Side-chain choices for a nanobody against an Arthrobacter DUF2087 protein

How can a binder grip a surface where acidic, basic and hydrophobic side chains lie close together? It has to cover the greasy groups without burying an unpaired charge or crowding its own loops. That is the problem posed by a DUF2087 domain-containing protein from Arthrobacter terrae, whose sequence here may be a single domain.

Target sequence: MLTGIPRNAADRDEVLAHLVIRLFGTEDVLSEPEVNRLLSTVTADVPTLRRALVDFAFLRRDRDGSLYWRTA

Starting nanobody: QVQLQESGGGLVQAGGSLRLSCAASGTFIGNKIMGWYRQAPGKQREWVAGISFRGSAAYADFVKGRFTISRDNAKNTVFLQMNSLKPEDTAVYYCNRVEAVDDDEPVPWGKGTQVTVSS

In silico complex, binder last:
Amino acid sequence: MLTGIPRNAADRDEVLAHLVIRLFGTEDVLSEPEVNRLLSTVTADVPTLRRALVDFAFLRRDRDGSLYWRTA
Amino acid sequence: QVQLQESGGGLVQAGGSLRLSCAASGTFIGNKIMGWYRQAPGKQREWVAGISFRGSAAYADFVKGRFTISRDNAKNTVFLQMNSLKPEDTAVYYCNRVEAVDDDEPVPWGKGTQVTVSS
Repeated sequence: MLTGIPRNAADRDEVLAHLVIRLFGTEDVLSEPEVNRLLSTVTADVPTLRRALVDFAFLRRDRDGSLYWRTA
Repeated sequence: QVQLQESGGGLVQAGGSLRLSCAASGTFIGNKIMGWYRQAPGKQREWVAGISFRGSAAYADFVKGRFTISRDNAKNTVFLQMNSLKPEDTAVYYCNRVEAVDDDEPVPWGKGTQVTVSS
């Protein structure tokens, strides 16, 4: 269970990259509830982790946050 | 010159089925994430379902289990199979490319296709 996102950019990016590969398929599209369900397996603070994955470009989402997919 | 043409709507009784089609011209959609959206009178347009270029699909909670999105890239077309329809599914249905905030030039919305579900 992740207790927090590293503050150091290199450590943060390593953790986020590892999580995105572990939790999401390269071809998958997911609704926000599906993303939340997957993130809940690794964090108690789902909104913070979801926001970080999008902000640091490991996930993309549509304009209204309905659909998510991996960047790479 | 890019156009999206939705079809297949109509009037149906609750519990019935419809199959919507979205034919694209002026752009190839086979390498794009495509979505179905709906808009009821007086409401904002809302996402219904999305499909990746390889066919992975996701659905809004309110329609999951009843609708199936699919695509035929050879026909440059996306479909929405709608089963077990409810009166609250009544809306104009639209397809479009699913766009992130930073995406390229938007695809214009089509006219949509009216779905009316009677009780």

All structures and outcomes below are computed, with effects judged at a modelled interface and nothing measured. Residues are numbered sequentially along each chain, without an antibody numbering scheme. Each round mutates the best design so far, called the template, and only an improvement replaces it. Mutated residues always belong to the binder.

Round 1. I51->F + S56->I + V101->L enlarges two CDR2 residues and one in CDR3. The starting nanobody cannot be placed reliably on the target, so their original contacts are unknown. If these mutations are made, the binder is predicted to bind worse. Its placement remains uncertain, leaving no contacts to explain the decline.

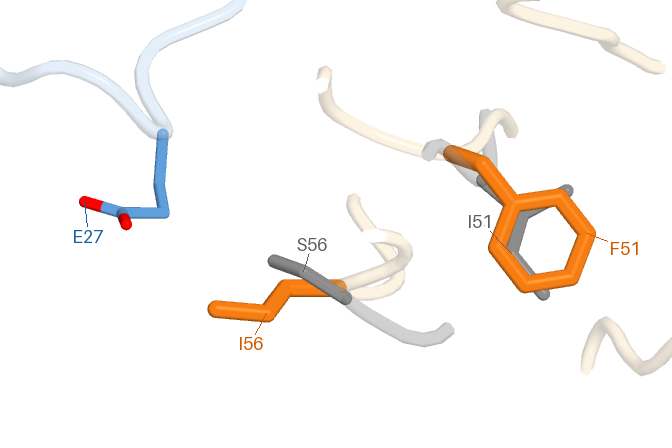
S56->I and I51->F near target E27, with the old binder laid onto the new pose; old side chains are gray, new ones orange and target residues blue. Dashes in these pictures mark polar contacts in a single prediction; only those that persist from model to model count as bonds in the text.

Round 2. F28->D + V107->T makes a CDR1 residue and a CDR3 residue more polar, again with no known contacts beforehand. As a variant of the template, it is predicted to be a stronger binder, and both mutations are kept. The model now settles on a binding mode, yet neither D28 nor T107 of the binder touches the target consistently. Any benefit is probably indirect and cannot be assigned to either alone.

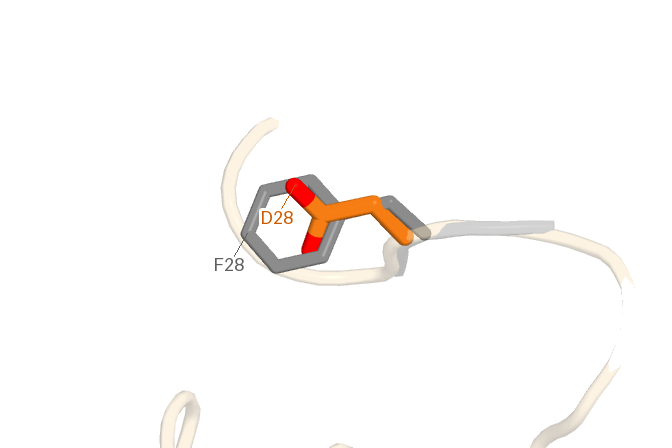
F28->D, with no target residue near enough to draw.

Round 3. Consider E99->P in CDR3, where the glutamate makes a salt bridge and a backbone-to-backbone hydrogen bond with target R63. It tends to worsen predicted binding sharply. The complex no longer has a dependable arrangement. Proline lacks both the charge and the amide hydrogen, and this template may rely on them to hold R63.

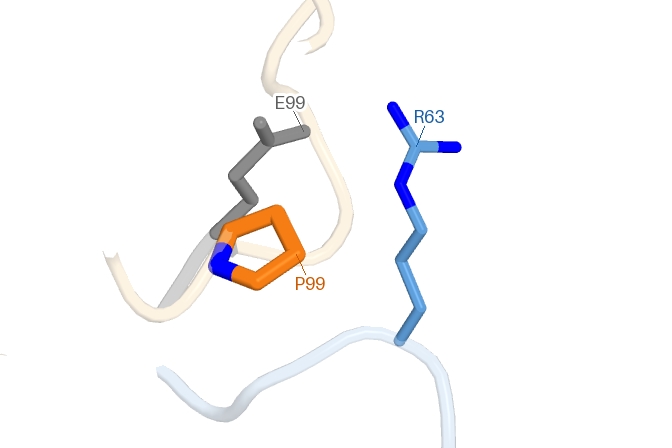
E99->P beside target R63.

Round 4. I33->L alters a CDR1 residue that rests against target V29 and W69. The binder bearing it underperforms the template in the prediction. Its position on the target becomes uncertain. Leucine is the same size as isoleucine but branches farther from the backbone, so shape seems to matter on this hydrophobic patch.

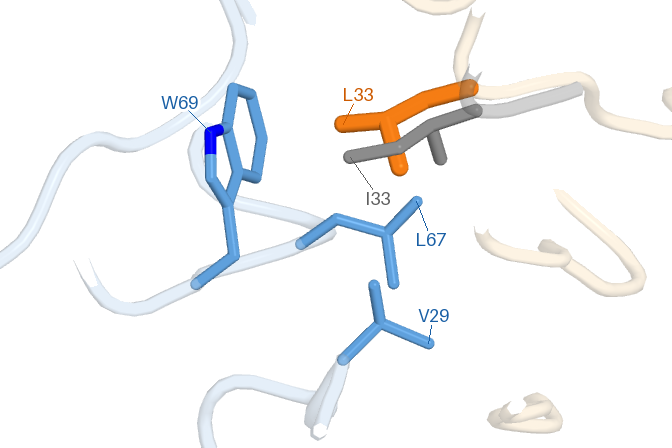
I33->L with target V29, L67 and W69.

Round 5. S56->K + D103->R adds positive charge to CDR2 and CDR3. S56 lies against target D28 and hydrogen-bonds to the backbone of V29, while D103 pairs with target R60 and bonds to R63 through its backbone. If both mutations are made, the binder is expected to bind worse. No reliable docking remains. Arginine may be repelled by R60, or lysine may be too long for the serine's place.

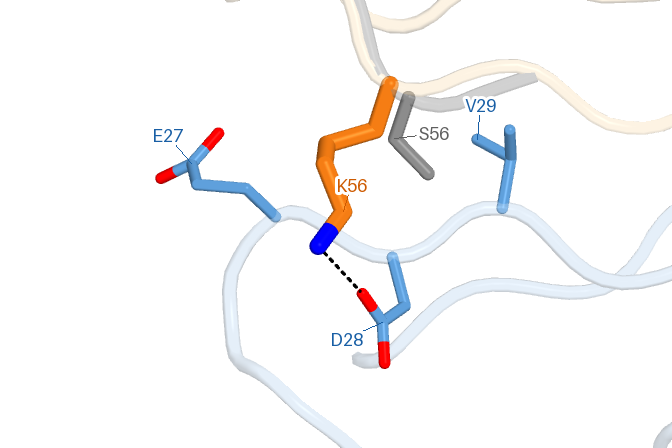
S56->K with target E27, D28 and V29.

Round 6. D103->W changes only the aspartate that engages target R60 and R63. This variant of the template is a weaker binder by prediction. It too cannot be placed with confidence. Tryptophan and arginine both give up the negative charge and add bulk, which suggests that a compact acid suits this basic stretch.

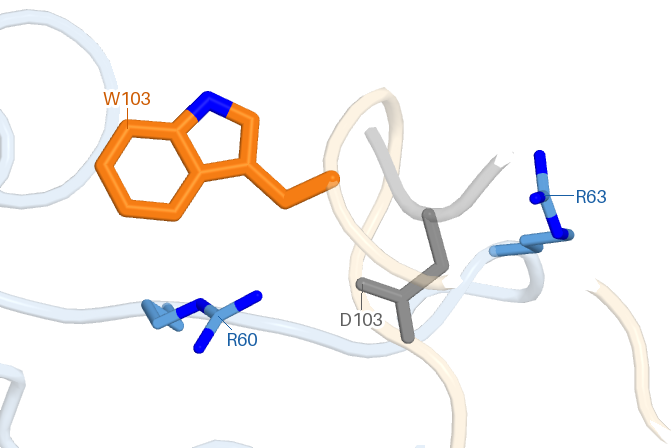
D103->W with target R60 and R63.

Round 7. Consider V101->E in CDR3, where valine leans on target R63 and its backbone hydrogen-bonds to R63 and to the backbone of R61. It tends to improve predicted binding and joins the template. Glutamate keeps those contacts, lies along R61 and forms a salt bridge with it. That pairing probably outweighs two losses elsewhere: binder V98 leaves target D62, and binder E99 loses its backbone bond to R63.

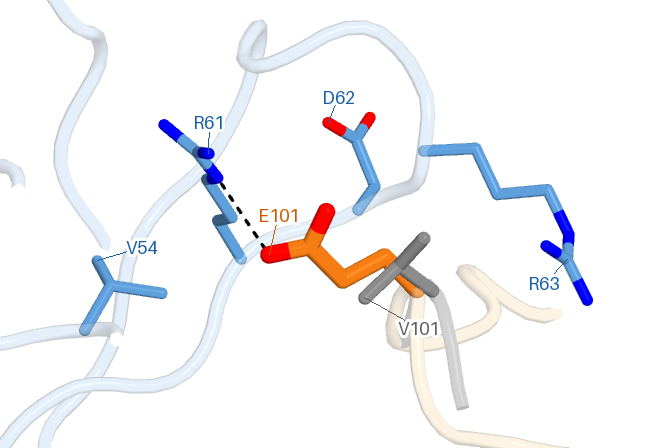
V101->E with target V54, R61, D62 and R63.

Round 8. I33->V + S52->E + S56->R shortens the residue on target V29 and W69 and replaces two CDR2 serines. S52 hydrogen-bonds to the backbone of target E27, and S56 to that of V29 while touching D28. The binder bearing all three falls far short of the template in the model. No trustworthy binding mode survives. Long charged side chains may fit poorly so near the target's backbone, though the smaller valine could also contribute.

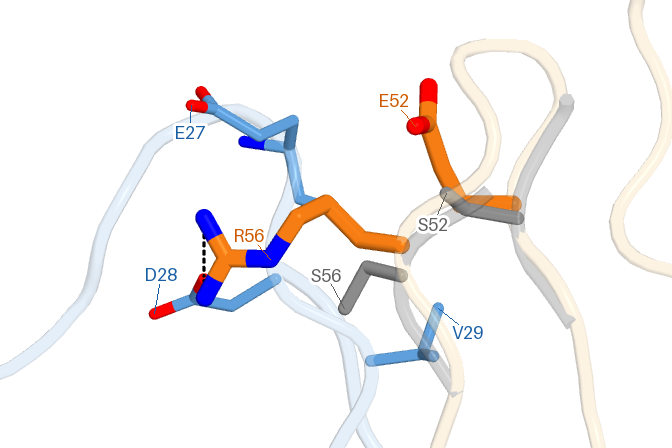
S56->R and S52->E with target E27, D28 and V29.

Round 9. D103->E lengthens a CDR3 acid whose only steady contact is now a backbone hydrogen bond to target R63. If this mutation is made, the binder is predicted to bind better, so it is carried forward. E103 keeps the same bond, and binder V98 returns to target D62. With no new salt bridge to explain the gain, a small adjustment of the loop is a plausible cause.

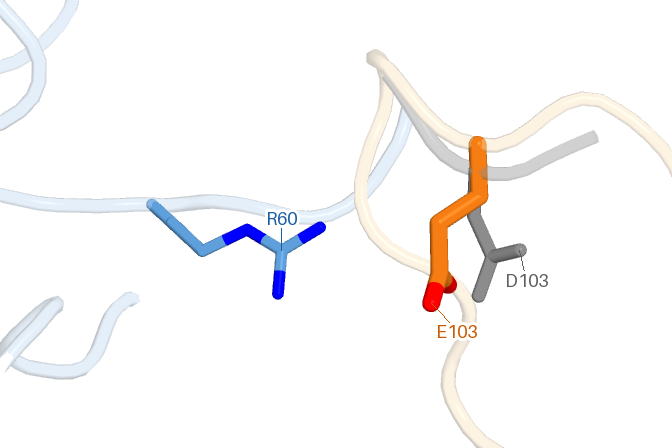
D103->E near target R60.

Round 10. F53->L + S56->A + V98->Q spans CDR2 and CDR3. F53 grazes target E27, S56 holds D28 and the V29 backbone, and V98 nestles against D62, L67 and W69. The resulting variant is predicted to be a weaker binder. L53 makes no lasting contact, A56 loses the hydrogen bond, and binder I33 slips off V29. Q98 hydrogen-bonds to D62 and still meets L67, but leaves W69. The new bond apparently cannot repay the combined losses.

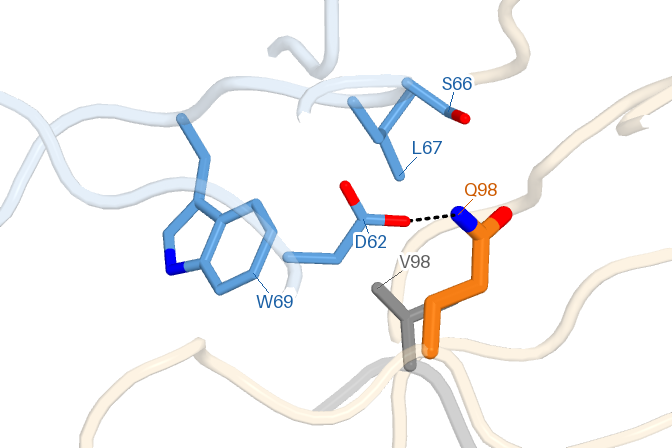
V98->Q with target D62, S66, L67 and W69.

Round 11. Consider K32->I, at a CDR1 position with no consistent target contact. It tends to worsen computed binding. Isoleucine does not engage the target either, while framework residue W47 loses contact with target S31. The effect looks indirect, and the contacts do not reveal its cause.

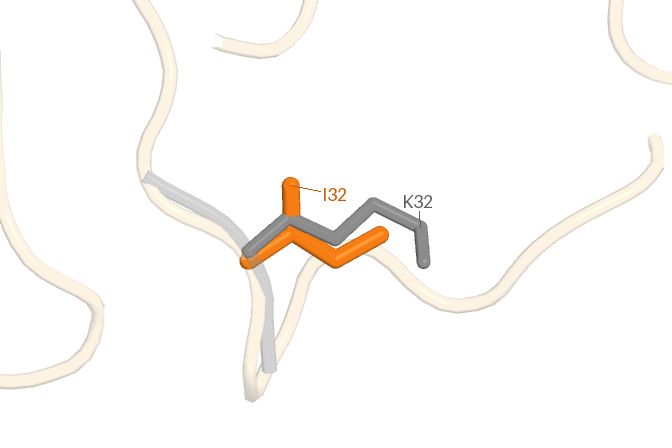
K32->I, with no target residue within drawing range.

Round 12. I33->S + G50->N changes the residue covering target V29 and W69, and a CDR2 glycine that just brushes V29 and L67. The binder bearing this pair is predicted to underperform the template by a wide margin. The model can no longer place it securely. Serine probably uncovers the hydrophobic patch, and asparagine may intrude where there is little room.

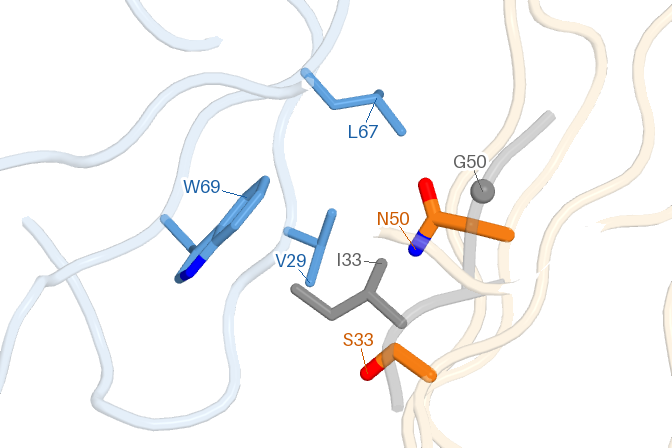
I33->S and G50->N with target V29, L67 and W69.

Round 13. E99->K reverses the charge of a CDR3 residue that now only skims target R61, D62 and R63. If it is made, the binder is expected to bind about equally well, and the template stays. Lysine skims the same residues, although binder V98 loses D62 and binder E103 loses its bond to R63. Charge at position 99 seems to matter little in this template.

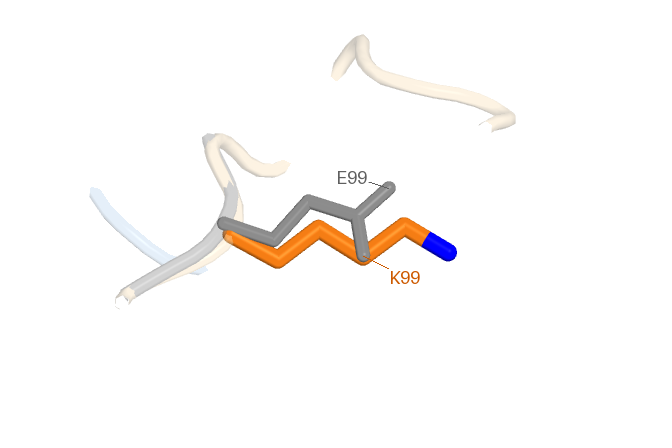
E99->K, with no target residue close enough to show.

Round 14. E101->Y replaces the glutamate that lies on target R61 and R63 and holds R61 by a salt bridge and a backbone hydrogen bond. As a variant of the template, it is a weaker binder in the model. Tyrosine keeps the packing and that backbone bond, and its backbone also bonds to R63, but the salt bridge is gone. As with valine, neutral contact appears to be worth less than charge pairing.

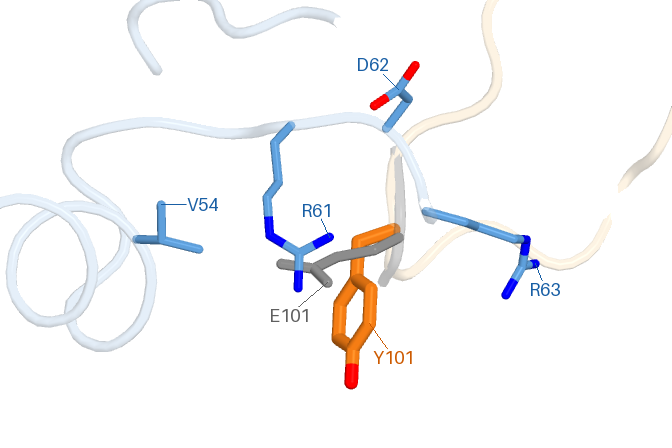
E101->Y with target V54, R61, D62 and R63.

Round 15. Consider G50->E + S52->N + F53->W, all in CDR2. G50 lightly contacts target V29 and L67, S52 bonds to the E27 backbone, and F53 grazes E27. The combination tends to worsen predicted binding greatly. The docking becomes unreliable. Every side chain grows, so crowding is a likely cause, though no single mutation can be blamed.

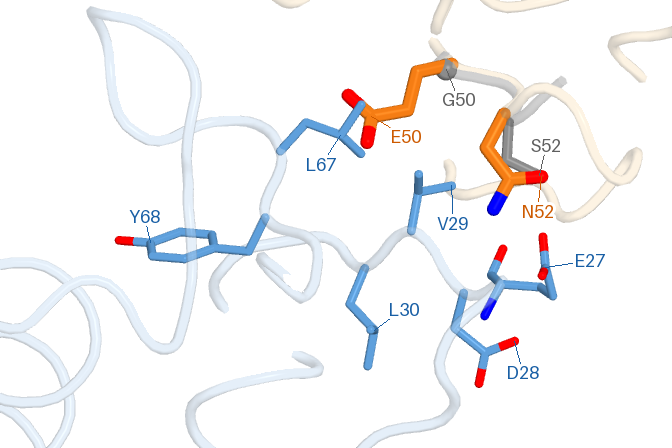
G50->E and S52->N, with the variant laid onto the earlier design's pose, among target E27, D28, V29, L30, L67 and Y68.

Round 16. Y59->F removes a hydroxyl from a CDR2 residue in faint contact with target S31. The binder bearing it performs like the template in the prediction, and the mutation is not kept. Phenylalanine makes the same faint contact, so the hydroxyl seems dispensable.

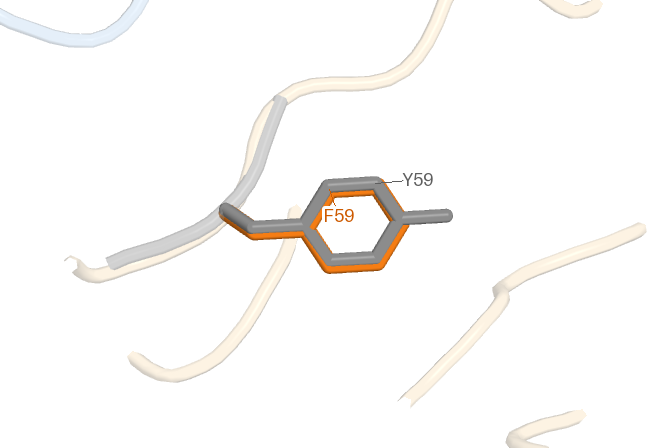
Y59->F, with no target residue near enough to appear.

Round 17. F53->S + E99->P + D104->P changes three lightly engaged residues: F53 in CDR2 by target E27, and in CDR3, E99 by R61, D62 and R63, and D104 by R63. If all three are made, the binder is predicted to bind better, and this becomes the template. S53 still grazes E27, P99 adds a light touch on W69, P104 has no steady contact, and binder W47 leaves target S31. The prolines may stiffen CDR3 in a useful shape, but the credit cannot be divided. Unlike in round 3, E99 has no salt bridge or backbone bond to lose, which may explain why proline is now tolerated.

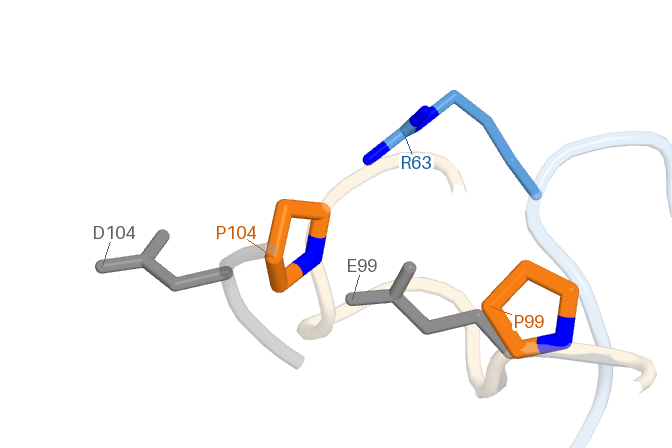
E99->P and D104->P near target R63.

Round 18. S52->R replaces the CDR2 serine bonded to the backbone of target E27. This variant is expected to be a weaker binder than the template. Arginine bonds instead to the backbones of target T26 and D28 and spreads over E27, V29 and W69. Wider contact need not mean a better fit: confining a long charged side chain may cost more than it returns.

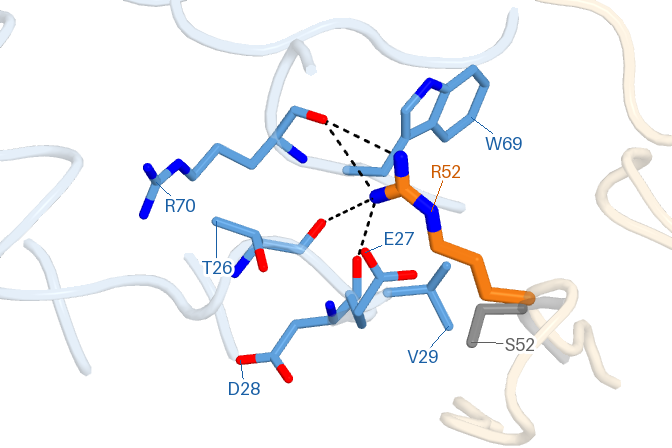
S52->R with target T26, E27, D28, V29, W69 and R70.

Round 19. Consider G50->M, at the CDR2 glycine that sits just by target V29 and L67. It tends to worsen predicted binding severely. No dependable complex emerges. Even a hydrophobic side chain fares badly next to these hydrophobic residues, so lack of space is the likeliest explanation, consistent with the asparagine and glutamate variants.

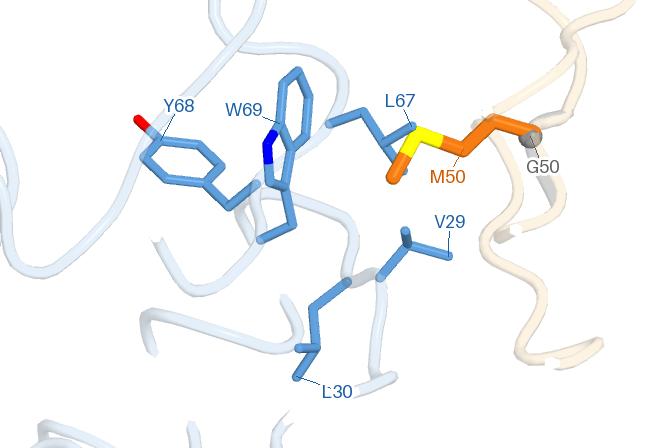
G50->M, with the variant laid onto the earlier design's pose, among target V29, L30, L67, Y68 and W69.

The best design overall comes from round 17 and carries F28->D + F53->S + E99->P + V101->E + D103->E + D104->P + V107->T. It is predicted to bind far better than the starting nanobody, with a confidently modelled interface.

Final nanobody: QVQLQESGGGLVQAGGSLRLSCAASGTDIGNKIMGWYRQAPGKQREWVAGISSRGSAAYADFVKGRFTISRDNAKNTVFLQMNSLKPEDTAVYYCNRVPAEDEPEPTPWGKGTQVTVSS

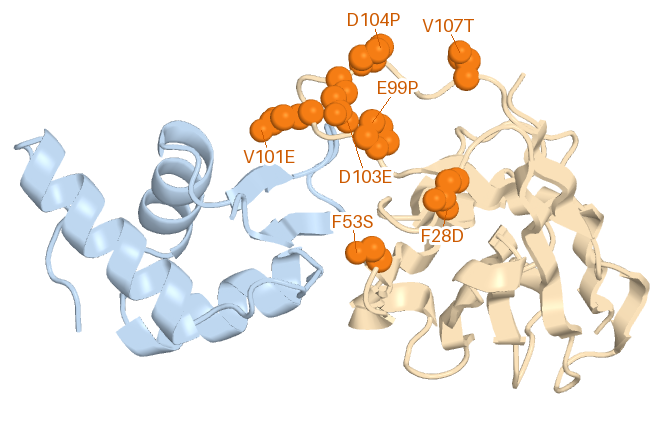
The whole final complex, with the target pale blue, the binder pale orange and the side chains that differ from the start as orange spheres.

For this target, the predictions favor a closely fitted hydrophobic center flanked by two polar regions. In the center, binder I33 covers target V29 and W69, V98 meets D62, L67 and W69, and A100, A58 and framework W47 add packing. Position 33 appears to need isoleucine's particular shape, and position 50 is best left as glycine.

Along the target's E27 to V29 loop, the predictions favor small hydrogen-bonding side chains, with binder S52 and S56 reaching the backbone and R54 resting on E27. At the target's arginines they favor an acidic CDR3: E101 pairs with R61, D102 pairs with R60, and E103 bonds to R63 through its backbone. Position 99 seems permissive once it no longer holds R63. The changes to avoid, by these predictions, are any side chain at 50, bulk at 52, reshaping I33, and giving up the acids at 101 and 103.